Interviewer: An aspartate sits on a strand of our target, DNA ligase from Alteromonadales, with a nanobody's CDR3 loop gathered around it.

The target sequence, possibly a single domain, is: MKELACPSCQQIMTYQGKFVYQCAACEQGYQAQVHCDQCGDRLELLKACGAVDFFCNQCNEMKSKSSADYRLTPQ

The starting nanobody is: QVQLQESGGGLVQAGGSLRLSCAASGGVSSIAAMAWFRQAPGKAREFAAGIRLGSGSTDYEDSVKGRFTISRDNAKNTMYLQMNSLKPEDTAVYYCAAERGVSVTGRWYEKYVDYWGKGTQVTVSS

This is the structural model for those sequences.
């Protein structure tokens, strides 16, 4: 899963599964939602052969984990 | 459930200044970021300035950098936009926006906004 920095303190967070991240320093969990880097639409999760990719229905394009924009919401 | 109330708009001559305010009420603890968007006549609503409440970091649209300053008074749950050196092209309805999340790449898409104010008119005459 992509490494994400805490939006408050910038330390790298621990992935906890199901798109949940934890910042140990701030003691704050975050839910990640994955969005298209071009238009901001919520990406559709695609699973194939053990791989995870994303699809933007508005742009009609595949989006990689590295190109997607992650939006962090405090839990 | 979050309610946003803008104030401070009006008519001002080019080169002048205005300060916009946005008071937040209701479920304010759920707000992670706040922003100002603006909509000029005949155009789409576009990002102008944003502030992340956790880090305090700010971003500005290129056309307003150095002239506009976004800030927040945490005790009053109120965000401000100080607009200096105003130009006729700044004429727009300015909307207060609140988001429950933050973009890791610093994006301020309209689609990310969870709560909108009703807007306040700013008119800059030449």
């Amino acid at each position: 899963m992509k490494e994400l920095a805490c939006p408050s303190c910038q330390q790298i967070m621990t992935y906890q599964g199901k798109f949940v991240y934890q910042c140990a320093a701030c003691e704050q969990g975050y839910q990640a939602q994955v969005h298209c880097d071009q238009c901001g639409d919520r990406l559709e999760l695609l699973k194939a052969c053990g791989a995870v990719d994303f699809f933007c229905n508005q742009c009609n394009e595949m989006k990689s984990k590295s190109s997607a924009d992650y939006r962090l919401t405090p839990q | 459930q979050v309610q946003l109330q803008e104030s401070g708009g009006g008519l001002v001559q080019a080169g002048g200044s205005l300060r916009l305010s946005c008071a937040a009420s209701g479920g304010v603890s759920s707000i992670a970021a706040m922003a100002w968007f603006r909509q000029a006549p005949g155009k789409a609503r576009e990002f102008a300035a944003g502030i992340r409440l956790g880090s305090g970091s700010t971003d500005y649209e290129d056309s307003v950098k150095g002239r506009f300053t976004i800030s927040r008074d945490n005790a009053k749950n109120t965000m401000y936009l100080q607009m200096n050196s105003l130009k006729p092209e700044d004429t727009a309805v300015y909307y207060c926006a609140a988001e429950r999340g933050v973009s890791v790449t610093g994006r301020w898409y309209e689609k990310y906004v969870d709560y909108w104010g009703k807007g306040t008119q700013v008119t800059v005459s030449s």

How does that loop lie?

Designer: Numbering each chain sequentially, nanobody CDR3 runs along the target strand from that aspartate, Asp69, to Leu72, and reaches the target loop from Cys36 to Asp41. Every structure and binding outcome here comes from computation, not experiment. Each mutant carries one nanobody change and is compared with the baseline, the best design so far.

Interviewer: Suppose I claim that Tyr112 to Leu, in CDR3, binds about as well as the baseline. True or false?

Designer: False; it is predicted to bind worse. Tyrosine rests against target His35, Gly40 and Arg71 and hydrogen-bonds to Asp69. Leucine keeps His35 and Arg71 but loses the others, probably for want of the ring's reach and hydroxyl.

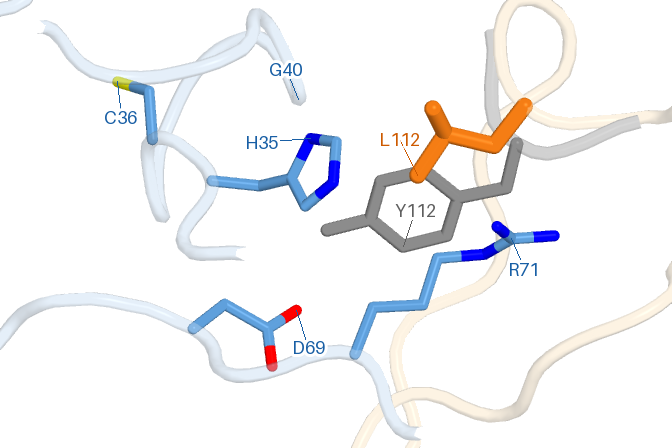
Tyr112 to Leu near target His35, Asp69 and Arg71, with the old side chain gray, the new one orange and target residues blue. Here and below, any dashes link polar atoms that lie close in one sampled model; the text goes by what most predictions agree on, which may be fewer bonds.

Interviewer: Tell me if Tyr112 to Ser compromises binding.

Designer: Yes, predicted binding suffers. Serine touches only target Arg71. A hydroxyl on so short a side chain apparently cannot replace tyrosine's.

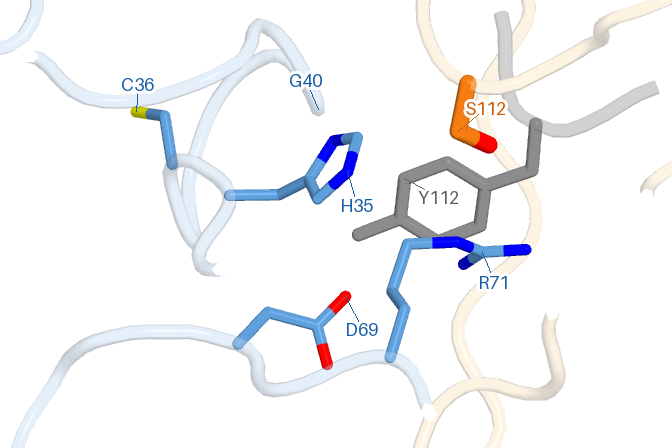
Tyr112 to Ser near target His35, Asp69 and Arg71.

Interviewer: Is Tyr112 to Lys harmful or helpful?

Designer: Very harmful, the prediction suggests. No reliable bound arrangement emerges, so there are no contacts to interpret. Losing the ring and putting positive charge near target Arg71 might both hurt.

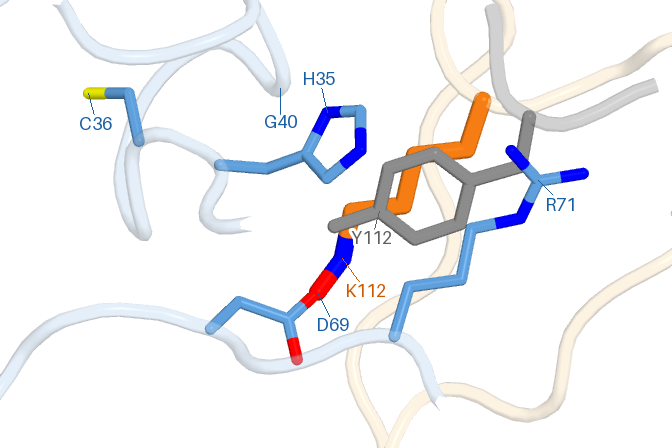
Tyr112 to Lys near target His35, Asp69 and Arg71.

Interviewer: Does Val104 to Pro, also in CDR3, improve or worsen binding?

Designer: It greatly worsens predicted binding. Valine lies against target Tyr70 and Leu72, and its backbone hydrogen-bonds with Tyr70's. Proline keeps only the Leu72 contact. Lacking an amide hydrogen, it probably breaks the pairing with this strand.

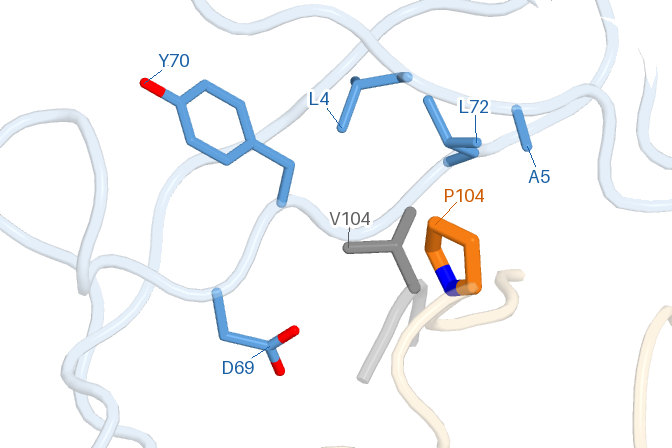
Val104 to Pro beside target Tyr70 and Leu72.

Interviewer: Would you expect Tyr109 to His, in CDR3, to bind less well than the baseline?

Designer: No, comparable binding is expected. Tyrosine hydrogen-bonds to the backbone of target Asp37 and covers Cys39 and Gly40. Histidine bonds to Cys39's backbone instead, while nanobody Arg107 gains a salt bridge with Asp69. Gains and losses may cancel, and tyrosine stays.

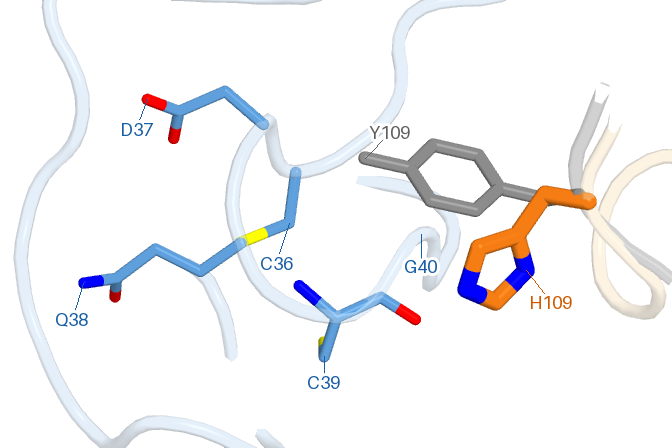
Tyr109 to His beside target Asp37, Cys39 and Gly40.

Interviewer: Does Val104 to Met enhance binding?

Designer: Yes, in the prediction, and it joins the baseline. Methionine preserves valine's backbone pairing and its packing with target Tyr70 and Leu72, and adds a hydrogen bond from its own backbone to Asp69. The longer, flexible side chain may settle better on this hydrophobic patch.

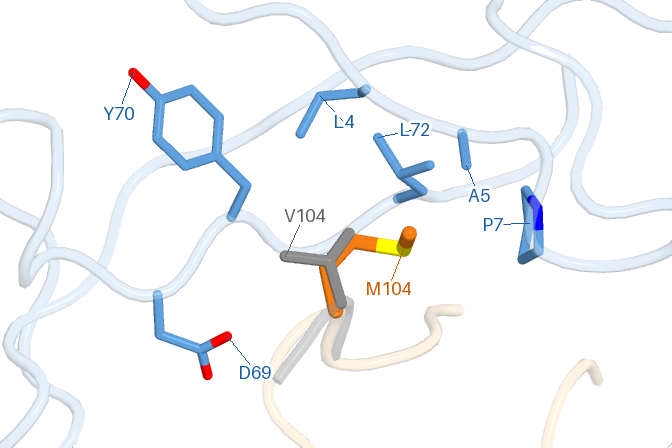
Val104 to Met beside target Asp69, Tyr70 and Leu72.

Interviewer: True or false: its neighbor's change, Ser103 to Leu, leaves binding about equal?

Designer: False; predicted binding is far worse. Serine hydrogen-bonds to target Asp69, whereas the leucine mutant yields no trustworthy complex. Presumably a bulky, nonpolar group fits badly beside that carboxylate.

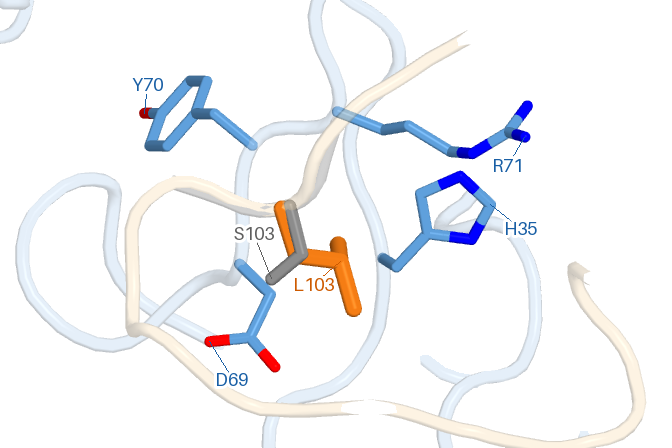
Ser103 to Leu near target Asp69 and Arg71.

Interviewer: Tell me whether Tyr109 to Arg compromises binding.

Designer: It doesn't; it strengthens predicted binding and is carried forward. Arginine gives up tyrosine's packing with target Gln38 and Cys39, keeps Gly40, and hydrogen-bonds to the backbone of Gln38 as well as Asp37. Its long, donor-rich side chain seems to suit this acidic loop, despite nanobody Asp114 losing its salt bridge with Arg71.

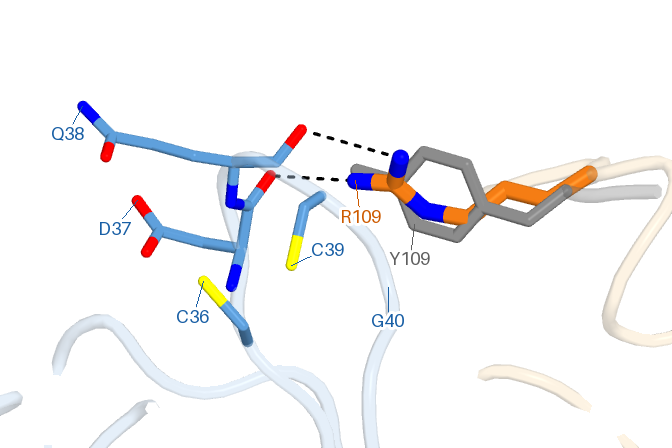
Tyr109 to Arg beside target Asp37, Gln38 and Gly40.

Interviewer: Is Thr105 to Pro, in CDR3, helpful or harmful?

Designer: Severely harmful, as modelled. Threonine packs against target Asp69 and hydrogen-bonds to it; proline only grazes Ala68 and Asp69. Nanobody Ser103 also loses its bond to Asp69, and Met104 its packing with Tyr70, suggesting that proline distorts this stretch.

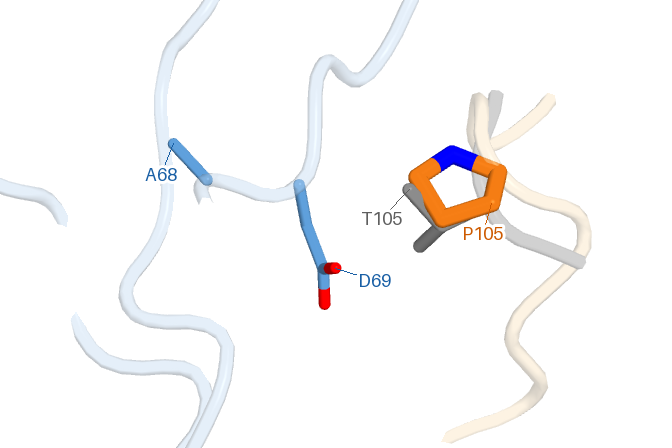
Thr105 to Pro beside target Ala68 and Asp69.

Interviewer: In CDR2, can you tell me whether Gly54 to Leu improves or worsens binding?

Designer: It improves computed binding, so the baseline takes it. Glycine offers just a backbone hydrogen bond to target Ser8. Leucine nestles against Pro7, Ser8 and Tyr30, probably burying surface that glycine leaves uncovered.

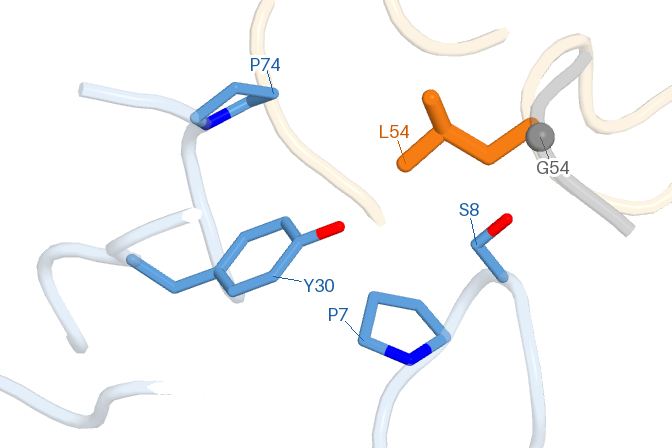
Gly54 to Leu beside target Pro7, Ser8 and Tyr30.

Interviewer: Would you anticipate weaker binding from Leu54 to His?

Designer: Yes, weaker binding is predicted. Histidine keeps target Ser8 but loses Pro7 and Tyr30. Those rings seem to prefer leucine's nonpolar branches to a polar imidazole.

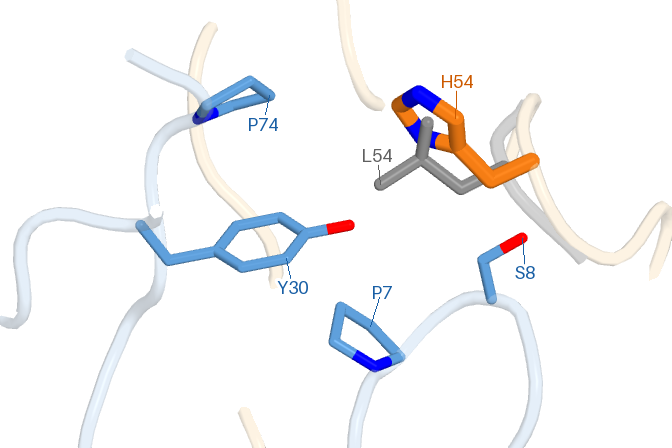
Leu54 to His beside target Pro7, Ser8 and Tyr30.

Interviewer: Does Met104 to Leu enhance binding?

Designer: No, it reduces predicted binding. Leucine retains the backbone pairing and touches target Leu4 and Leu72, as methionine now does, but no longer packs against Tyr70. Shape evidently matters alongside hydrophobicity.

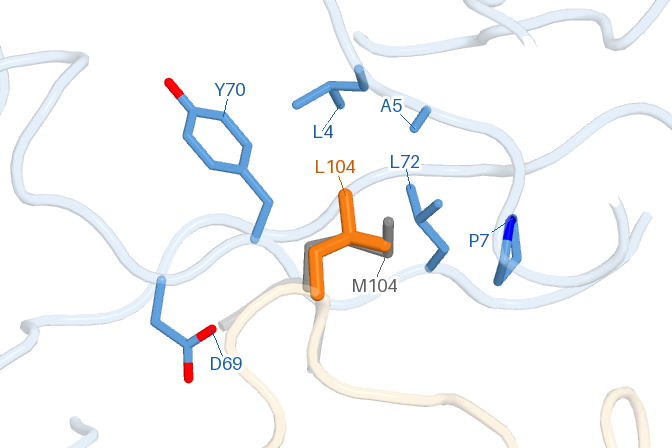
Met104 to Leu beside target Leu4, Tyr70 and Leu72.

Interviewer: My claim is that Ser55 to Tyr, in CDR2, matches the baseline. True or false?

Designer: False; it is expected to bind worse. Serine just brushes target Pro7, while tyrosine leans on Pro7 and Ser8. However, nanobody Leu54 loses its packing with Ser8, and CDR3 sheds contacts too. The ring may be crowding its neighbor.

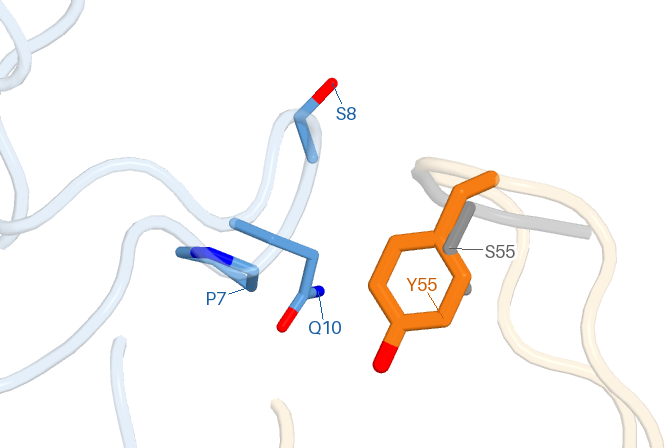
Ser55 to Tyr beside target Pro7 and Ser8.

Interviewer: Tell me if Arg107 to Lys, in CDR3, compromises binding.

Designer: No, predicted binding is intact, though without a gain arginine stays. Its hydrogen bond to the backbone of target Asp37 gives way to lysine simply resting against Asp37. That bond looks dispensable, at least with the positive charge preserved.

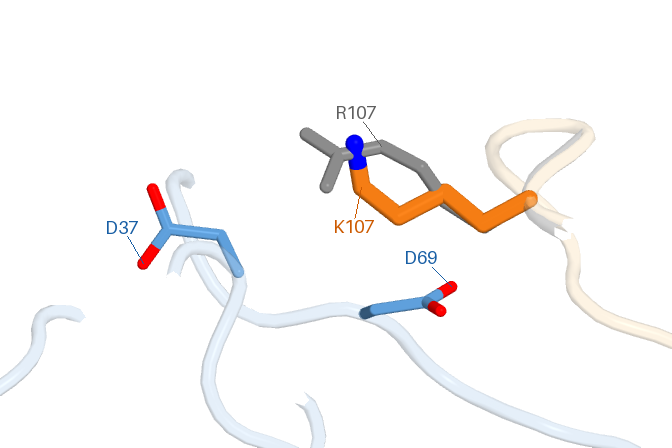
Arg107 to Lys near target Asp37 and Asp69.

Interviewer: Is Tyr112 to Glu harmful or helpful?

Designer: Very harmful, by the prediction. Glutamate forms a salt bridge with target Arg71, but loses His35 and Gly40 and puts negative charge close to Asp69, where tyrosine made a hydrogen bond. Repulsion and lost packing probably outweigh the bridge.

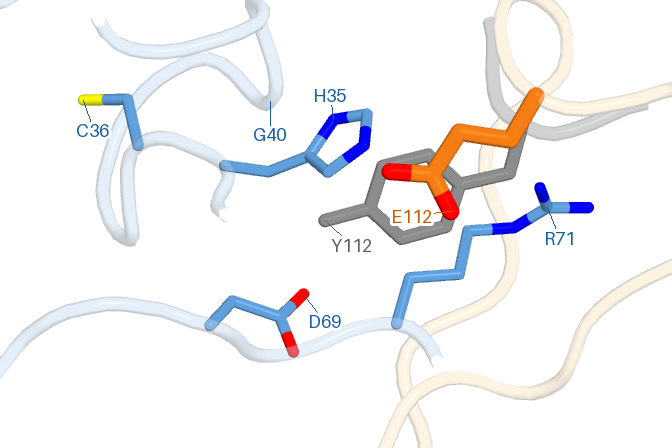
Tyr112 to Glu near target His35, Asp69 and Arg71.

Interviewer: Does Lys111 to Tyr, next door, improve or worsen binding?

Designer: It sharply worsens modelled binding. Both side chains cover target Cys39 and Gly40 and hydrogen-bond to that loop's backbone, but only lysine makes a salt bridge with Asp41. Nanobody Ser103 also loses its bond to Asp69. The charge likely helps anchor CDR3.

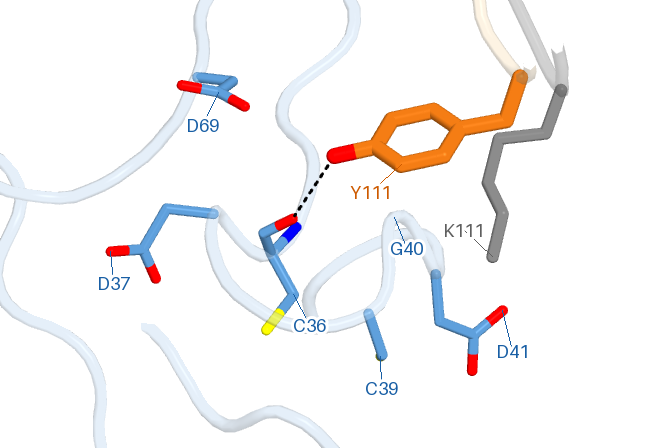
Lys111 to Tyr beside target Cys39, Gly40 and Asp41.

Interviewer: Would you expect Thr105 to Leu to bind less well than the baseline?

Designer: No, better binding is expected, and the change is kept. Leucine forfeits threonine's side-chain hydrogen bond to target Asp69 but keeps the backbone bond and the packing, while nanobody Met104 regains its backbone bond to Asp69. The contacts don't fully explain the gain, but they suggest proline's problem here is its backbone rather than the missing hydroxyl.

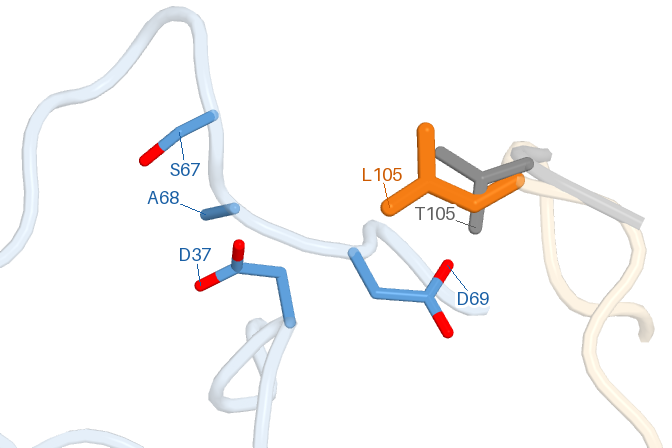
Thr105 to Leu beside target Ala68 and Asp69.

Interviewer: Does Glu99 to Trp, in CDR3, enhance binding?

Designer: No, predicted binding drops steeply. Glutamate forms a salt bridge with target Arg71, which tryptophan hardly reaches. Nanobody Asp114 picks up a bridge to Arg71, but that apparently cannot compensate.

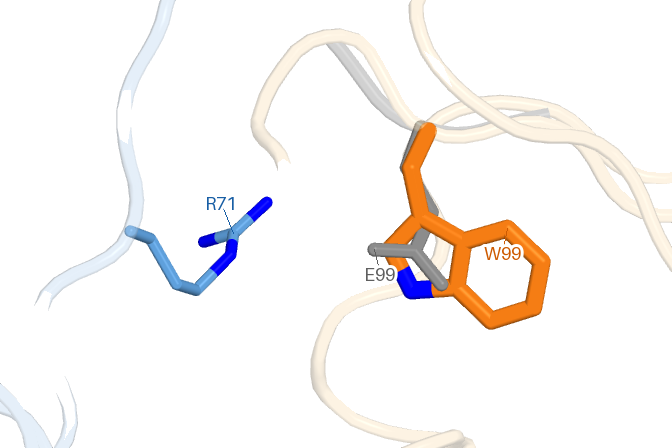
Glu99 to Trp beside target Arg71.

Interviewer: Which design comes out best overall?

Designer: The one combining Gly54 to Leu, Val104 to Met, Thr105 to Leu and Tyr109 to Arg. It is predicted to bind far better than the start, with a confidently modelled interface.

Its sequence is: QVQLQESGGGLVQAGGSLRLSCAASGGVSSIAAMAWFRQAPGKAREFAAGIRLLSGSTDYEDSVKGRFTISRDNAKNTMYLQMNSLKPEDTAVYYCAAERGVSMLGRWREKYVDYWGKGTQVTVSS

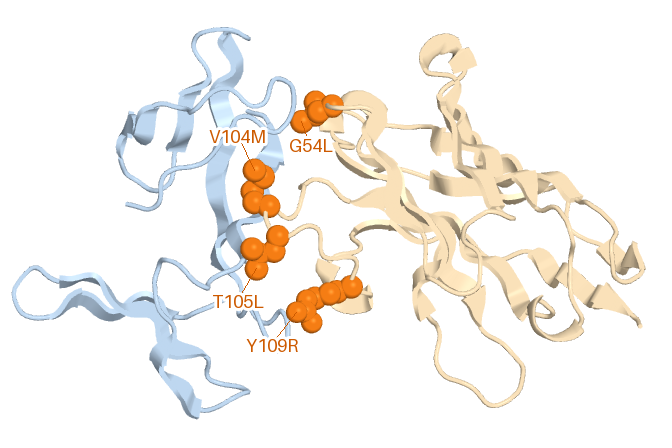
The whole final complex, with the target pale blue, the nanobody pale orange and side chains that differ from the start as orange spheres.

Interviewer: So what does this target want from a binder?

Designer: The predictions favor a CDR3 backbone paired along the target strand, with flexible, hydrophobic Met104 over Tyr70 and Leu72. Around target Asp69 they favor small, polar Ser103, Leu105 with its backbone free to bond, and Tyr112, which supplies both a hydroxyl and a ring against His35, Gly40 and Arg71.

They also favor complementary charges: nanobody Glu99 for target Arg71, Lys111 for Asp41, and Arg109 donating hydrogen bonds to the acidic loop, with either arginine or lysine at 107. In CDR2, nonpolar Leu54 suits target Pro7 and Tyr30.

They argue against proline at nanobody positions 104 and 105, bulky replacements at 55 and 103, trading the charges at 99 and 111 for aromatic rings, and small, aliphatic or charged substitutes for Tyr112.